Side-chain swaps in a minibinder against a Vibrio N-acetyltransferase

Target sequence: MQDKRVKGVYSSYFQFNNERTLSTDVKSELFSSEFEGCSVFIDNTRKYDNQIIIHGVCTIGDLESHLGLYKHDFSPEISIEPQAITNELKAWLSSSEFVPAYEHEFLELRAVNYVAHEEVSEEVTVERWTHDNVDAFLTLLKTSGLECSDEIWDKKRSFYCTDTFRCYVAKINGEPCAWATSFV

Starting binder, 65 residues: MPNLIQLGGFGKPPEVLFVDDDDLAEELFEEFFLRIFLNVRRDPRDDFRDLDFLRRYLRFRFRRR

The site on this N-acetyltransferase is built largely of strands. The binder's first strand pairs with target W179 to F183, its second with target L107 to L109, and its third runs along target V99 to E108, also pairing with I78 and I80. The binder's helix covers a mostly hydrophobic face that includes target V124, V126, Y168 and A170. All structures and outcomes here are computed predictions, untested by experiment. Swaps always refer to the binder.

1. Q6E+D22E is predicted to bind more strongly than the starting design. On the first strand, E6 keeps the hydrogen bond to target Y13 and turns the one to target R20 into a salt bridge. In the loop before the helix, the longer E22 rests on target V184, which aspartate only grazed. Either could help, and both are carried forward.

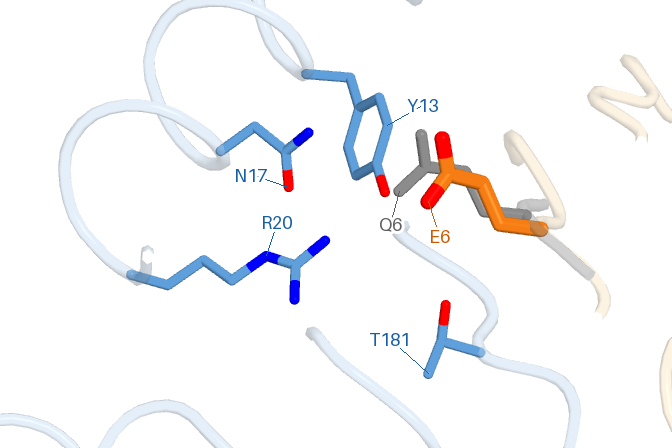
Q6E beside target Y13, N17, R20 and T181, with the old side chain gray, the new one orange and target residues blue. In every panel, a dashed line is a polar contact in that particular model; the text counts only contacts that most of the models share.

2. If E22D+L54I is introduced, binding is expected to weaken, so both are dropped. D22 still meets target V184 and adds a backbone hydrogen bond to target R166, while loop residue 54 shifts from target L109 to L107. Binder D20 loses its backbone bond to target L109, a possible cost.

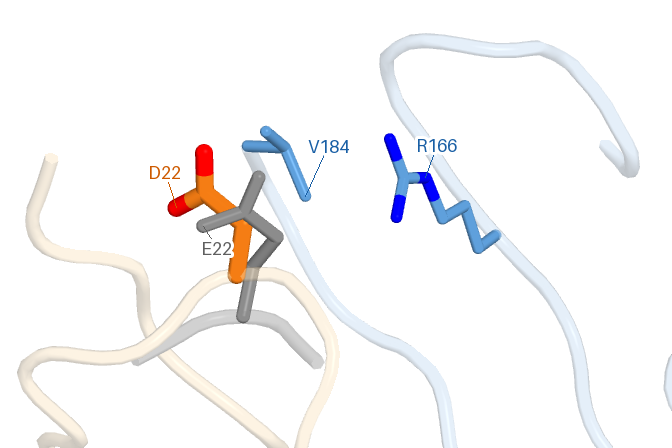
E22D beside target R166 and V184.

3. With L4G+F53V, modelled engagement stays about the same, and neither swap is kept. G4 gives up packing on target V9 and Y13 but preserves strand pairing. Loop residue 53 retains target L109 while leaving N113 and Y114. These large side chains may be dispensable, or new salt bridges elsewhere may compensate.

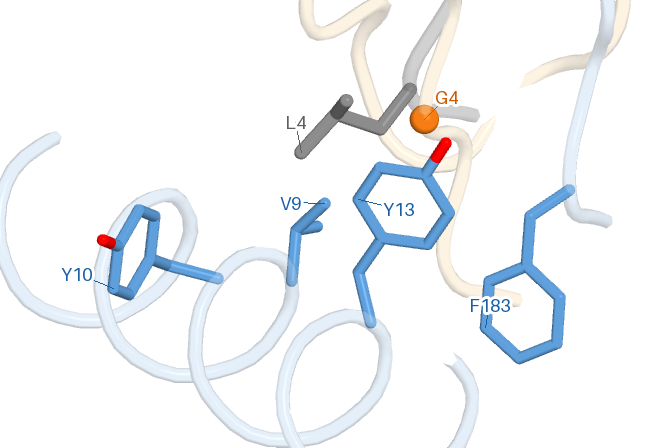
L4G beside target V9, Y10, Y13 and F183.

4. L4R+F18H seems to hurt predicted binding and is set aside. R4 loses target V9, and on the second strand H18 loses target R5 and E108. Both keep their backbone bonds, so poorer side-chain packing is a plausible cause.

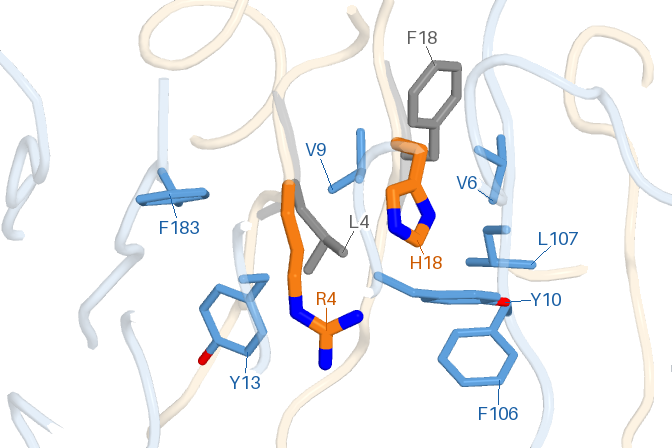
F18H and L4R among target V6, V9, Y10, Y13 and F106.

5. With G9V+F29I in place, the binder is predicted to bind worse than the best design so far, which stands. Loop residue 9 hardly meets the target either way. On the helix, F29 spreads across target V126, Y168 to A170 and A178 to A180, whereas isoleucine reaches only Y168 and A180. A broad ring probably covers this surface better than a branched chain.

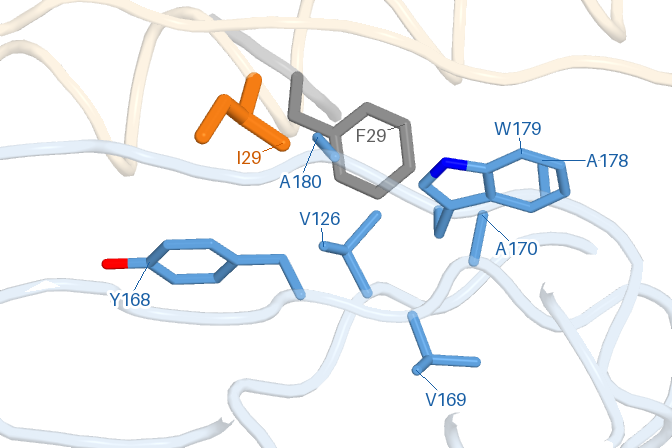
F29I against target V126, Y168, A170, W179 and A180.

6. The N3L+V16T+F33Y+Y57F mutant has far weaker computed binding and is discarded. Helix residue F33 sat among target V124, A170, I172, C177 and A178; tyrosine finds no lasting contact, perhaps because its hydroxyl is costly to bury. On the strands, L3 loses a hydrogen bond to target S182, F57 loses those to target M1 and E108, and T16 keeps valine's contacts. The blame cannot be apportioned.

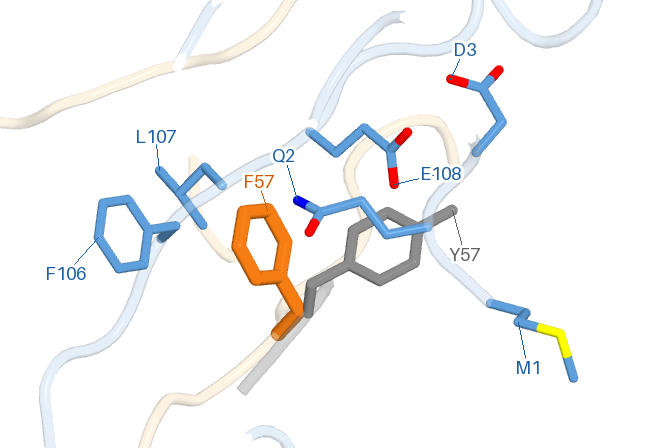
Y57F beside target M1, Q2, F106 and E108.

7. If G8H+E27D is introduced, binding is expected to improve, and both swaps are kept. Glycine offered target W179 only a backbone bond; histidine also lays a ring against it. Helix residue 27 touches target Y114 as before, making the new packing the likelier explanation. The gain comes although binder E6 loses its salt bridge to target R20.

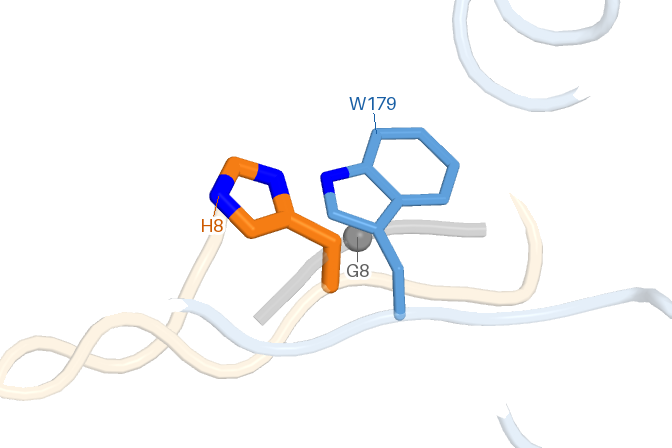
G8H beside target W179.

8. With N3F+F29I, predicted engagement falls sharply, so neither is retained. F3 cannot make asparagine's hydrogen bond to target S182, and I29 again covers only target Y168 and A180. Two setbacks sharing F29I suggest that the ring matters, though neither tests it alone.

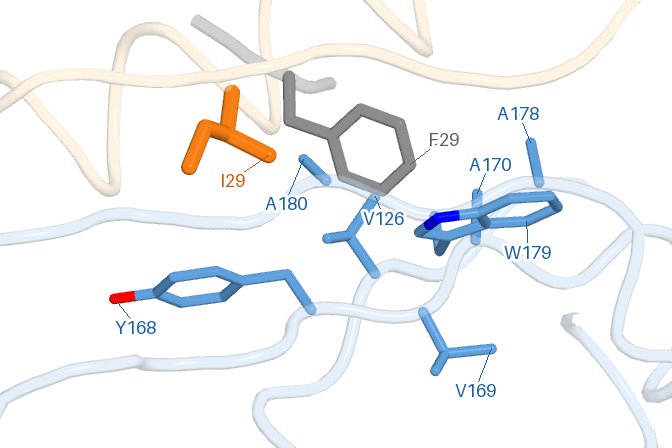
F29I facing target Y168 to A170 and A178 to A180.

9. F18R+E26V seems to hurt modelled binding greatly and is rejected. R18 gains a salt bridge to target E108, but abandons target V9, Y10 and F106 and brings its positive charge near target R5. The ion pair may not repay those costs. On the helix, V26 keeps target Y168 and adds V126.

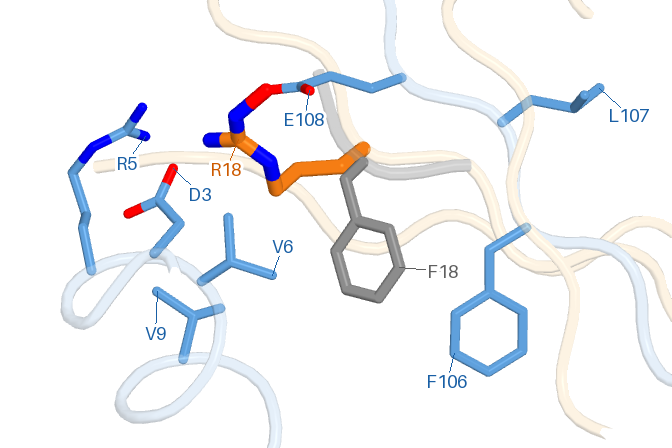
F18R among target R5, V6, V9, F106 and E108.

10. With L7Q+R41M+R56Y+R64Y in place, predicted binding is far worse, and the mutant is dropped. Helix residue 41 loses its salt bridge to target E123, and third-strand residue 56 its bridge to target E105, plausibly costly beside these acids. Y64 trades a hydrogen bond to the target S96 backbone for wider packing, while residue 7 remains peripheral.

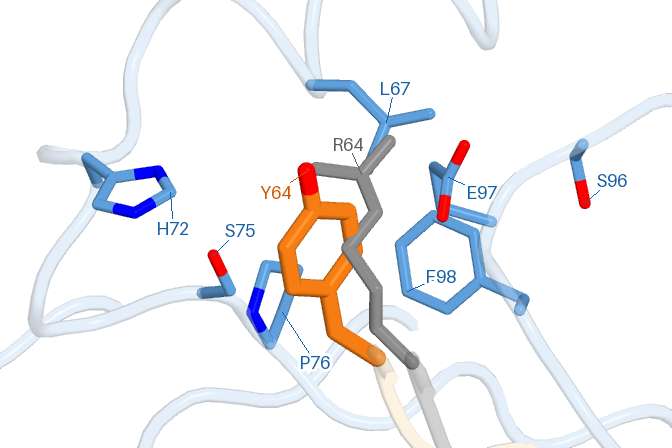
R64Y beside target S75, S96, E97 and F98.

11. The F53L+Y57H mutant's computed binding is on par with that of the best design so far, which stays. L53 retains only target N113, again suggesting tolerance for a smaller residue. H57 packs against target F106 and hydrogen-bonds to E108, so another polar ring may substitute for tyrosine.

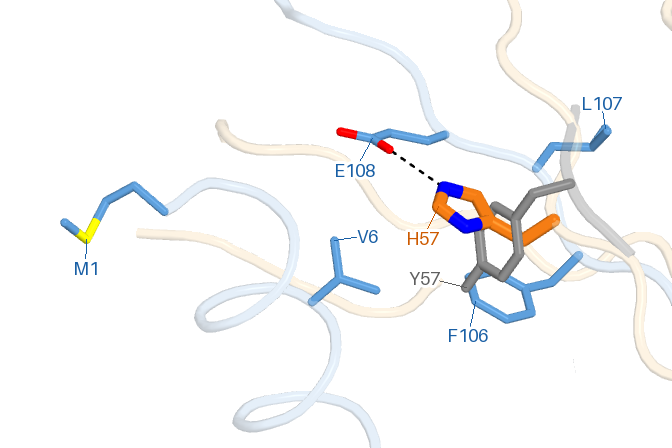
Y57H beside target M1, F106 and E108.

12. If G9A+E15D+F18H+R61D is introduced, binding is expected to stay about the same, and nothing is adopted. A9 and D15 only brush the target, and H18 loses target Y10 and F106. On the third strand, D61 replaces a salt bridge to target E77 with like-charge proximity, yet keeps its backbone pairing and hydrogen bonds to target S79 and H104. The contacts do not readily explain so little change.

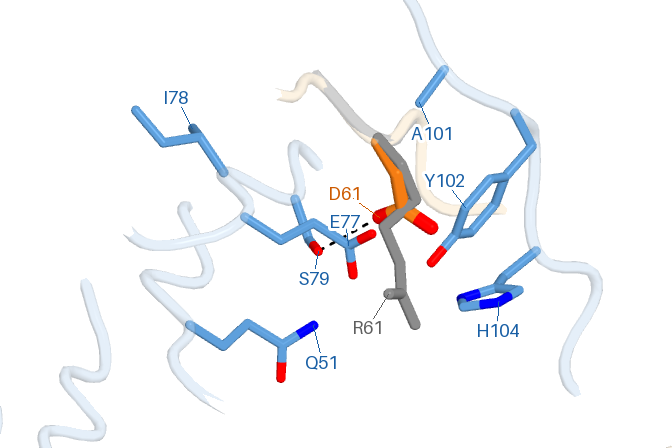
R61D among target E77, S79, Y102 and H104.

13. With R42E+R59Q+R61M+F62V, modelled engagement strengthens, and all four are carried forward. Salt bridges to target E119, E81 and E77 disappear, though binder R45 takes over E119 from loop residue 42. Q59 and M61 preserve the third strand's pairing and much of its packing. V62 gains side-chain contact with target I78 while leaving L93 and P100. Valine's preference for strands may contribute, but contacts alone do not account for the gain.

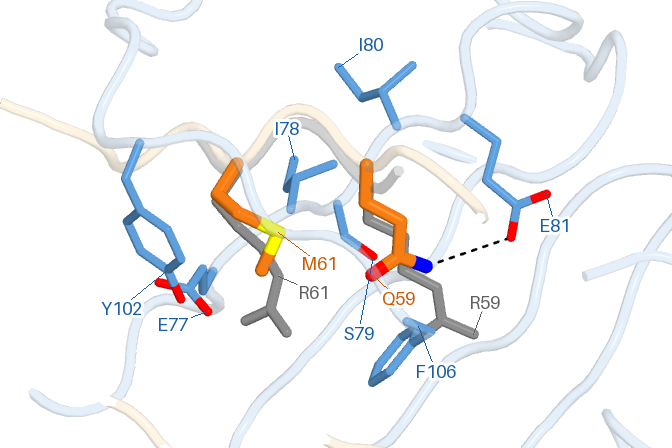
R61M and R59Q beside target E77, S79, E81, Y102 and F106.

14. H8F+E26D+R35P+Y57F seems to hurt predicted binding severely and is discarded. F8 still lies against target W179, and D26 gains salt bridges to target R128 and R166. P35 reaches target H117 and E119, but proline lacks a backbone NH and may disrupt the helix. F57 again loses the hydrogen bond to target E108, another possible cause.

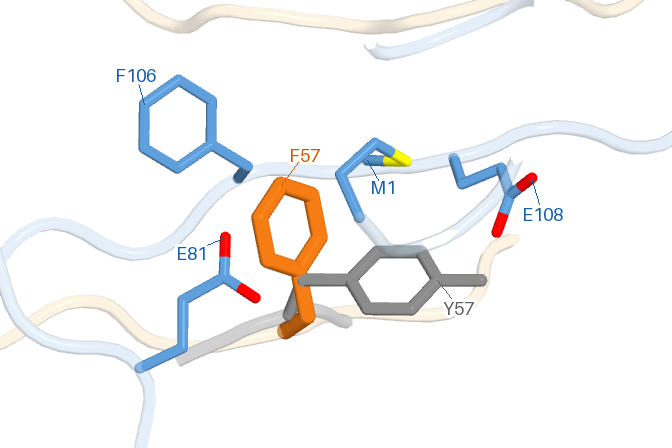
Y57F beside target M1, E81, F106 and E108.

15. With L24V+V62F in place, the binder is predicted to bind far worse, so neither is kept. The shorter V24 on the helix loses target A111, while F62 regains target L93 and P100. More contact at 62 thus guarantees nothing, although the damage could come from either swap.

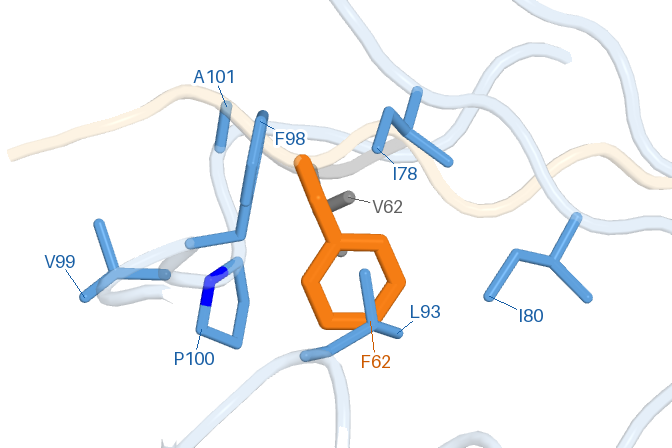
V62F among target I78, I80, L93, F98 and P100.

16. The P2L+L38E mutant has weaker computed binding than the best design so far and is dropped. Near the binder's N terminus, L2 adds target V9 to its contacts with R5 and V6. On the helix, L38 only skimmed target E119; glutamate puts a like charge there, probably causing repulsion.

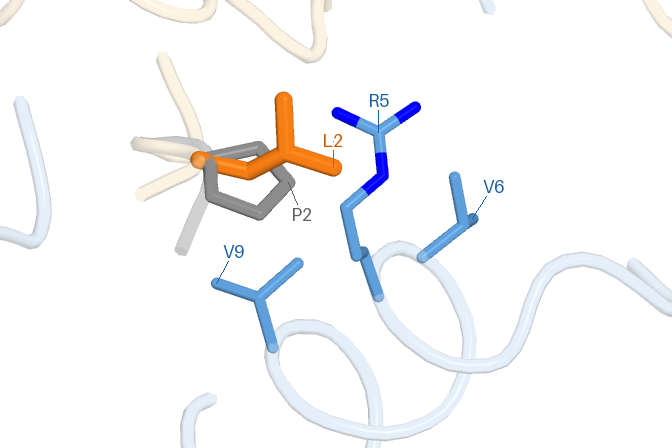
P2L beside target R5, V6 and V9.

The best design overall carries Q6E+G8H+D22E+E27D+R42E+R59Q+R61M+F62V and is predicted to bind far better than the start.

Final sequence: MPNLIELHGFGKPPEVLFVDDEDLAEDLFEEFFLRIFLNVREDPRDDFRDLDFLRRYLQFMVRRR

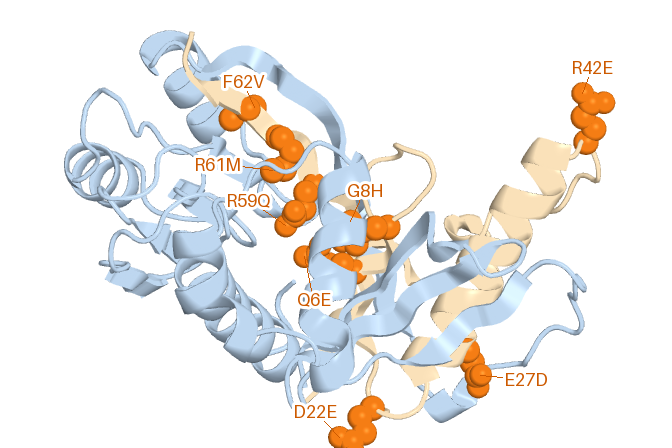
The final complex, with the target pale blue, the binder pale orange and side chains that differ from the start as orange spheres.

The predictions favor a binder that pairs all three strands with the target and covers its hydrophobic face with phenylalanines at helix positions 29 and 33. They also favor glutamates at binder positions 6 and 22, histidine at 8 against target W179, a polar ring at 57 near target E108, and arginines at 41 and 56 facing target E123 and E105. Binder F18 suits the patch around target V6 and V9, and the uncharged set Q59, M61 and V62 suits the third strand. Binder positions 4 and 53 appear to tolerate smaller residues.

The same predictions argue against arginine at binder position 18, isoleucine at 29, tyrosine at 33, proline at 35, an acid at 38 and phenylalanine at 57. Mutants replacing binder N3 or E26 also fare poorly. Because every mutant combines swaps, each single-position preference remains an inference.